Side-chain replacements in a minibinder against a GyrI-like protein

The target was a GyrI-like domain-containing protein: MKYQITERNEPERHLAVTRFTTTVAEISTRMGAAFATVFGYLAEHGIDPAGAPTAYYVMGEDTFEVRVGCEVRDPVKPDDPIEPFVLPAAVTLSTVHVGPYDDLPNAYDALGTRAGELGLTLDPMHMWEEYLTGPEVPPNSQRTEIHWPLAA

The starting binder had 91 residues: SMNVKQKLFLKVKPFAFEFYEVYSQFKPEELPDVEKLVKKFEDKVEELVKEVLALGDPPSEEDIDGFMEKFKEEFKELMDDLRELLPEKRQ

A model of the two together, with the target as the first chain:
Amino acid sequence: MKYQITERNEPERHLAVTRFTTTVAEISTRMGAAFATVFGYLAEHGIDPAGAPTAYYVMGEDTFEVRVGCEVRDPVKPDDPIEPFVLPAAVTLSTVHVGPYDDLPNAYDALGTRAGELGLTLDPMHMWEEYLTGPEVPPNSQRTEIHWPLAA
Amino acid sequence: SMNVKQKLFLKVKPFAFEFYEVYSQFKPEELPDVEKLVKKFEDKVEELVKEVLALGDPPSEEDIDGFMEKFKEEFKELMDDLRELLPEKRQ
């Protein structure tokens, strides 16, 4: 198989995030501004990231709520626009996409196919990603970890 | 199951990341020059959404992929334009 897909019990995690609501069209500038805000805040306050840049998505019918940030060792105090977020414990199908971002839909398709093979249903509303490599890494070597909760 | 806008969100999101990676390399004083390309990107995504919604309910994955292929080609042109605006040292 092209993707190694695993069923995982993902633990609850404590993230420092900023939250925004977007449409499909607006996400590029909203996402970047949000990451810059969170990581700028962490640097200013001497808070070390405890994990990779993370985006948690709540996919509504017309609009999408996005929380961007990273895991932190100690929960942050609310300090608008920064807030603590408890990423829920979940049973997920998870995989690492190695390659350009524009091929990520291949990973989503593989996760959907695997869920069907196992008789499982992916959550239509929630998923999150961890961006394991920075923009300095060539596109063919970029790594994105995808966590897709199973529907309750 | 996901509706068509949820599916489009996941399919378009990766291109938004690519746009952002280049966009973030511009200094604040350079951003007015790129604002037209930001609007052009948003307009192309809105056009994609309208085209897919016009396919009826529900559109097939093959039809969605056809419009995504057109979008990918237009996105490539947009990214070429965006990269040309970067000063040579940061490309």
């Amino acid at each position: 198989m092209k993707y190694q897909i695993t069923e995982r019990n993902e633990p609850e995690r404590h993230l420092a995030v900023t939250r925004f609501t977007t449409t499909v069209a607006e996400i590029s500038t909203r996402m970047g501004a949000a990451f810059a805000t969170v990581f700028g805040y962490l640097a200013e306050h001497g808070i070390d990231p405890a994990g990779a840049p993370t985006a948690y998505y709540v996919m509504g019918e017309d609009t999408f709520e996005v929380r961007v940030g990273c895991e932190v060792r100690d929960p942050v105090k609310p300090d608008d626009p920064i807030e603590p977020f408890v990423l829920p414990a979940a049973v997920t199908l998870s995989t690492v996409h190695v390659g350009p971002y524009d091929d990520l839909p291949n990973a989503y398709d593989a996760l959907g196919t695997r869920a069907g093979e196992l008789g499982l249903t992916l959550d239509p509303m929630h998923m999150w990603e961890e961006y394991l490599t920075g923009p300095e890494v060539p596109p063919n070597s970029q790594r994105t970890e995808i966590h897709w909760p199973l529907a309750a | 199951s996901m509706n068509v806008k949820q599916k489009l969100f996941l399919k378009v999101k990766p291109f938004a990341f690519e746009f952002y990676e280049v966009y973030s390399q511009f200094k604040p004083e350079e951003l007015p020059d790129v604002e037209k390309l930001v609007k052009k990107f948003e307009d192309k995504v809105e056009e994609l959404v309208k085209e897919v919604l016009a396919l009826g309910d529900p559109p097939s994955e093959e039809d969605i992929d056809g419009f995504m292929e057109k979008f990918k080609e237009e996105f490539k042109e947009l990214m070429d334009d965006l990269r040309e605006l970067l000063p040579e040292k940061r490309q």

All structures and binding effects described here were inferred by computation, and none was observed experimentally.

The binder's first helix lay across the site. Its Phe9 sat among target Val24, Ile27, Tyr57, Met59 and Phe64, and its Leu10 met target Met59, Tyr108 and Trp148. Binder Lys5 and Lys13 formed salt bridges with target Asp62 and Glu129. The binder's second helix rested against the target helix bearing Ala25 and Thr29.

Leu10Phe + Glu21Tyr probably left the binder holding the target less tightly than the starting design did. The phenylalanine kept target Met59 and Tyr108 but traded Trp148 for Met127. The tyrosine still touched target Pro135 but lacked the glutamate's hydrogen bond to Tyr101. Either replacement could have been responsible.

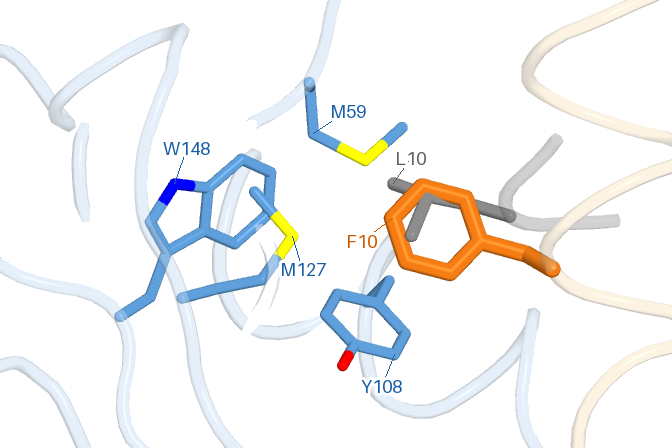
Leu10Phe, with the old side chain in gray, the new one in orange, and target Met59, Tyr108, Met127 and Trp148 in blue. Here and below, any dashes link polar atoms that lie close in one sampled model; some don't hold up in repeat predictions, and the text doesn't count them.

When Leu10Asp + Phe15His + Glu46Phe was introduced, the predicted verdict was severe impairment. The mutant could not be placed reliably on the target. Binder Phe15 had touched target Asp102, and binder Glu46 had only grazed target Ala25. A plausible cause was the aspartate, since burying a charge in leucine's nonpolar surroundings is costly.

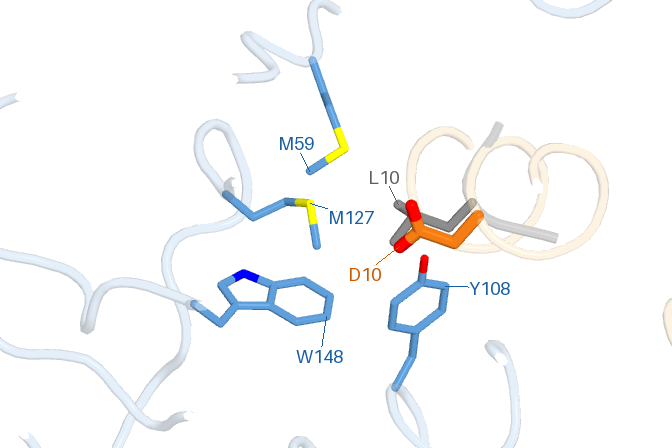
Leu10Asp, laid onto the earlier design's pose, with target Met59, Tyr108, Met127 and Trp148.

In the Lys5Arg + Tyr20Phe + Val38Met mutant, modelled binding was weaker than in the best design so far. Arginine preserved the salt bridge to target Asp62. Phenylalanine, having no hydroxyl, lost the hydrogen bond to the backbone of target Gly32, and methionine only brushed target Thr29, where valine had fitted closely.

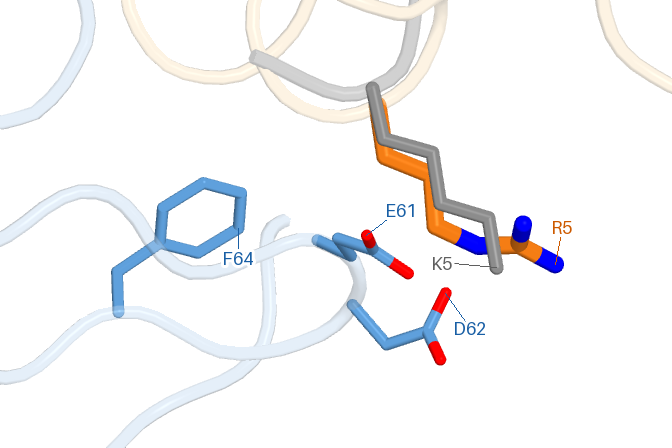
Lys5Arg beside target Glu61, Asp62 and Phe64.

The computed outcome of Lys5Tyr + Gln6Glu + Phe9Thr was a large loss of binding. No dependable bound structure emerged. The replacements removed the charge paired with target Asp62, the amide that had hydrogen-bonded to the backbone of target Met59 and Pro124, and the ring in the hydrophobic pocket. Their separate costs could not be told apart.

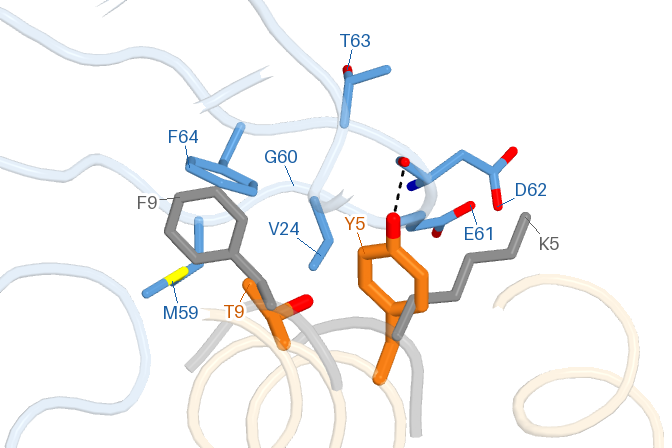
Phe9Thr and Lys5Tyr near target Val24, Met59, Asp62 and Phe64.

Gln6Ser + Ala16Leu gave a worse predicted binder. The short serine hydrogen-bonded to the backbone of target Gly60 in place of glutamine's partners. Leucine met the same target residues as alanine, Ile27 and Ser28, while binder Val12 lost touch with target Val24, so the added bulk may have nudged the helix.

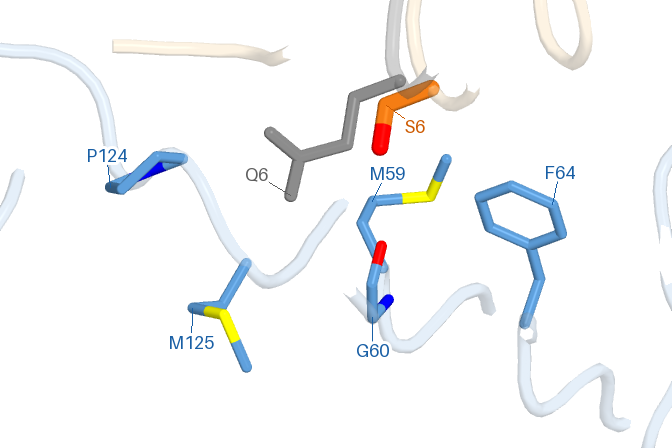
Gln6Ser with target Met59, Gly60, Phe64 and Pro124.

Given Phe9Ile + Ala16Leu + Glu21Lys, the mutant was expected to fall far short of the best design so far. Its position on the target was uncertain. Isoleucine is hydrophobic but may have filled the pocket less well than a flat ring. Position 16 had also grown, and the charge beside target Tyr101 had been reversed.

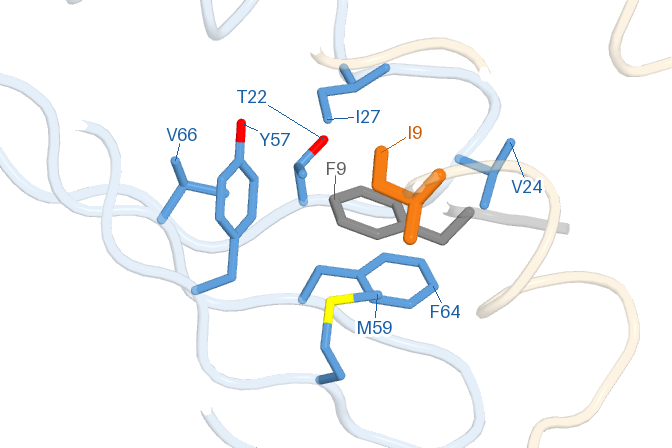
Phe9Ile among target Val24, Ile27, Tyr57, Met59 and Phe64.

Met2Trp + Tyr23Leu probably loosened the binder's hold. Tryptophan kept methionine's partners, target Pro124 and Trp148, and added Met59, Met127 and a backbone hydrogen bond to Pro124. However, binder Leu10 lost target Met59 and Trp148, suggesting that the large ring competed with its neighbor for space. Position 23 went from grazing target Thr29 to having no lasting contact.

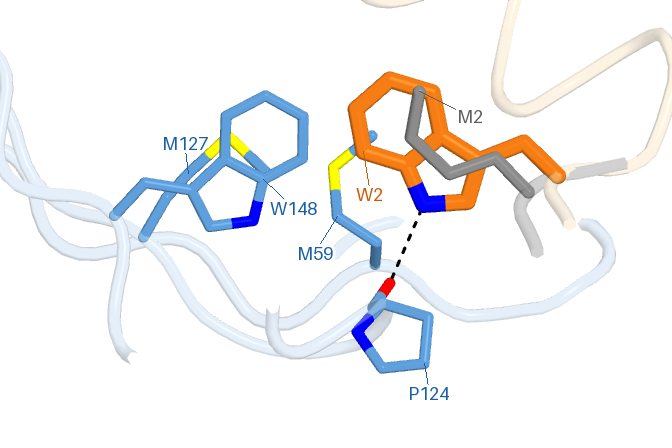
Met2Trp with target Met59, Pro124, Met127 and Trp148.

With Phe17Leu + Tyr20Phe, the computed verdict was essentially no change. Leucine kept target Tyr101 and Tyr131 but lost Met31. Phenylalanine gave up the hydrogen bond to target Gly32 while gaining contact with Ser28 and Thr29. Neither the ring at 17 nor the hydroxyl at 20 seemed essential. None of the replacements so far was retained.

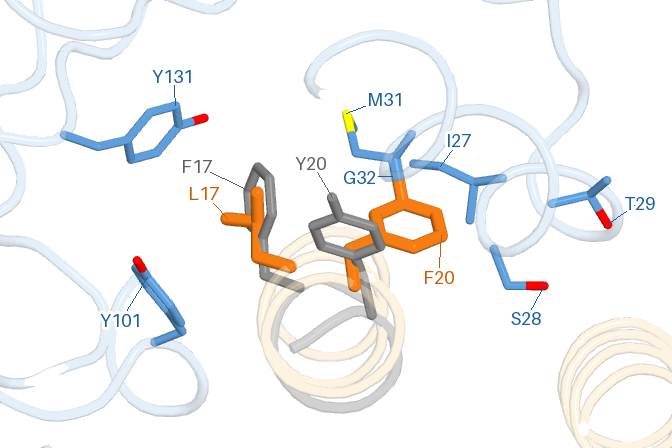
Phe17Leu and Tyr20Phe near target Ser28, Met31, Gly32, Tyr101 and Tyr131.

In the Phe9His + Ala16Glu + Tyr20Arg mutant, predicted binding was much weaker than in the best design so far. No trustworthy complex was obtained. A polar ring replaced the pocket's phenylalanine, and charges replaced the side chains facing target Ile27, Ser28 and Gly32. Stripping water from such groups may have cost more than this surface could repay.

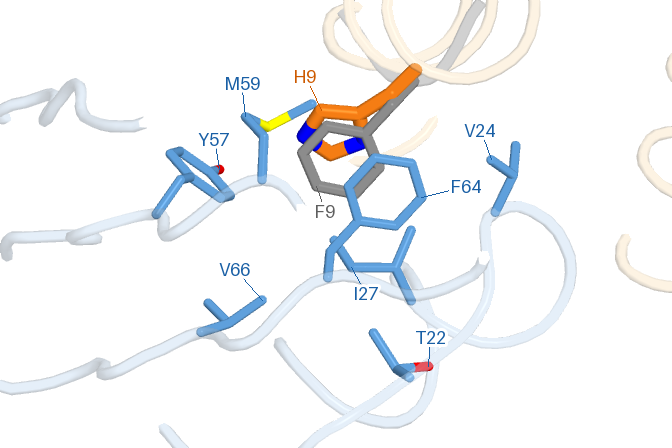
Phe9His among target Val24, Ile27, Tyr57, Met59 and Phe64.

The modelled outcome of Met2Leu + Val12Thr + Val38His was a large gain in binding, and this mutant became the best design so far. The contacts did not readily explain it. Leucine only skimmed target Pro124 and Trp148, threonine sat more loosely against target Val24 than valine had, and histidine kept target Thr29. Binder Gln6 lost its hydrogen bond to target Pro124 but settled against Met59 and Phe64, as it had in some poorer mutants. No single replacement could be credited.

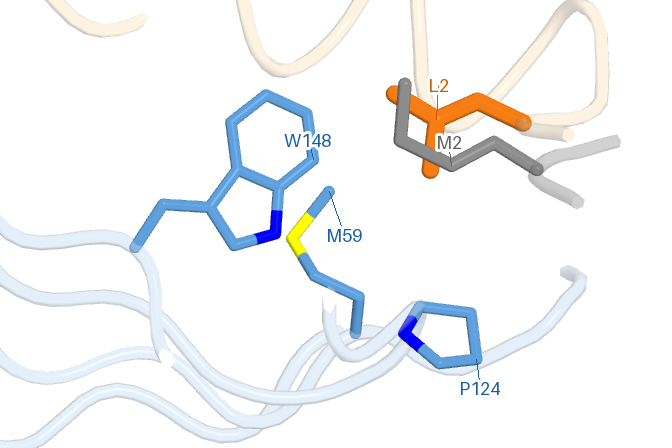
Met2Leu near target Met59, Pro124 and Trp148.

Thr12Tyr + Ala16His, made on this new background, gave a much worse predicted binder. Tyrosine pressed on target Val24, and histidine added target Phe35 to alanine's partners, Ser28 and Met31. Despite the extra contact, these rings may have been too large to let the binder's helix lie close to the target's.

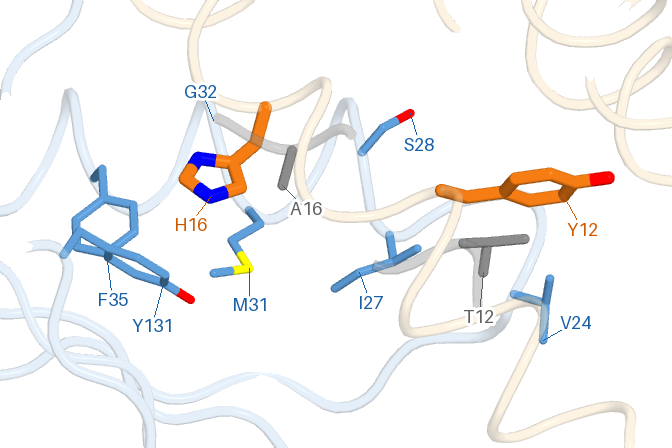
Ala16His and Thr12Tyr near target Val24, Ser28, Met31 and Phe35.

Given Phe17Pro + His38Val, the mutant was expected to surpass the best design so far, and it was carried forward. Proline touched target Tyr101 as phenylalanine had, the restored valine stayed on target Thr29, and binder Lys72 lost a salt bridge to target Asp102. These contacts left the gain unexplained. Proline often bends a helix and might have helped this one follow the surface, but it was not tested alone.

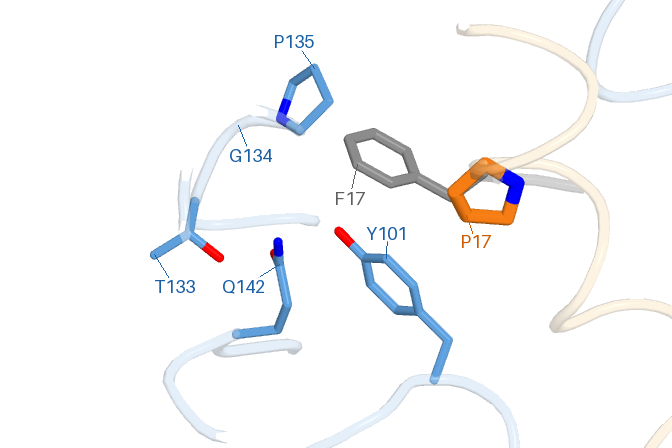
Phe17Pro near target Tyr101, Pro135 and Gln142.

Lys5Tyr + Gln6Met probably left the binder gripping the target less tightly. Tyrosine touched target Asp62 but could not form a salt bridge. Methionine lay against target Met59, Tyr108 and Met127, without glutamine's hydrogen bonds to the backbone of Met59 and Gly60. Binder Asn3 also lost its hydrogen bond to target Glu61. Nonpolar contact apparently did not make up for these polar links.

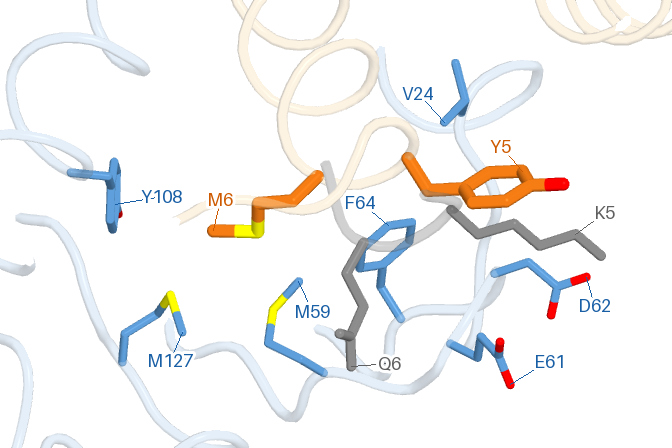
Gln6Met and Lys5Tyr near target Met59, Asp62, Phe64, Tyr108 and Met127.

When Leu10Arg + Pro14Gln was introduced, the predicted verdict was impairment. Arginine kept target Tyr108 and reached Trp148 but left Met59, bringing a charge into a largely nonpolar patch. Glutamine kept proline's partners, target Tyr101 and Leu104, though removing the proline may have altered the helix's shape.

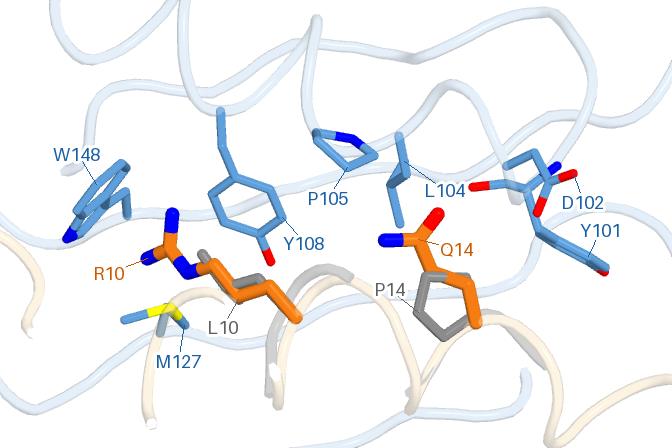
Pro14Gln and Leu10Arg near target Tyr101, Leu104, Tyr108 and Trp148.

In the Gln6Ala + Leu10Tyr + Glu46Ala mutant, computed binding was weaker than in the best design so far. Alanine at 6 lost the hydrogen bonds to target Met59 and Gly60 and hardly reached Phe64. Tyrosine met the same target residues as leucine, and position 46 remained marginal beside target Ala25. The lost hydrogen bonds were the most evident explanation.

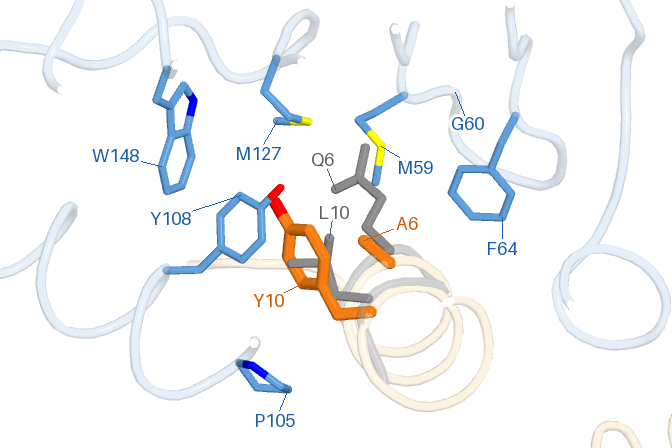
Leu10Tyr and Gln6Ala near target Met59, Gly60, Phe64 and Tyr108.

The best design overall carried Met2Leu + Val12Thr + Phe17Pro, with position 38 back at valine. It had a confidently modelled interface and was predicted to bind far better than the start. Its sequence was: SLNVKQKLFLKTKPFAPEFYEVYSQFKPEELPDVEKLVKKFEDKVEELVKEVLALGDPPSEEDIDGFMEKFKEEFKELMDDLRELLPEKRQ

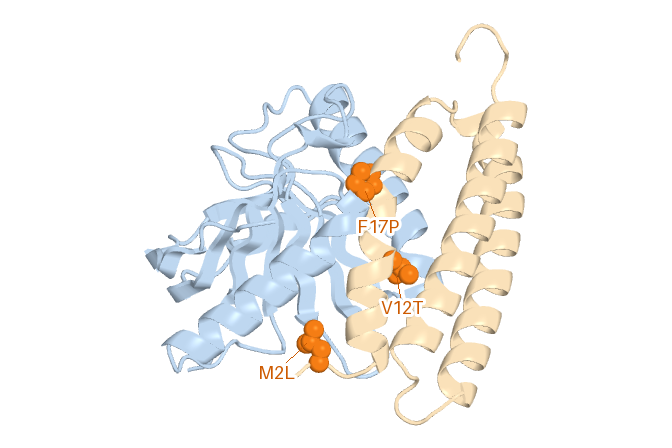
The final complex, with the target in pale blue, the binder in pale orange, and side chains that differ from the start as orange spheres.

Because replacements always came in groups, the preferences at individual positions remained inferences. The predictions favored a hydrophobic core on the binder's first helix, with phenylalanine at 9 against target Ile27, Tyr57, Met59 and Phe64, and leucine at 10 against target Met59 and Tyr108. Beside it, they favored glutamine at 6 to hydrogen-bond with the target backbone at Met59 and Gly60, and a positive charge at 5 for target Asp62. The salt bridge from binder Lys13 to target Glu129 persisted but was never tested.

Compact side chains were favored along the target helix: alanine at 16, and threonine at 12, which in the final model hydrogen-bonded to the backbone of target Val24. Position 17, beside target Tyr101, accepted leucine or proline. The predictions argued against smaller or polar residues at 9, charges or rings at 10, giving up the amide at 6, and bulk at 2, 12 or 16, even where that bulk added contact.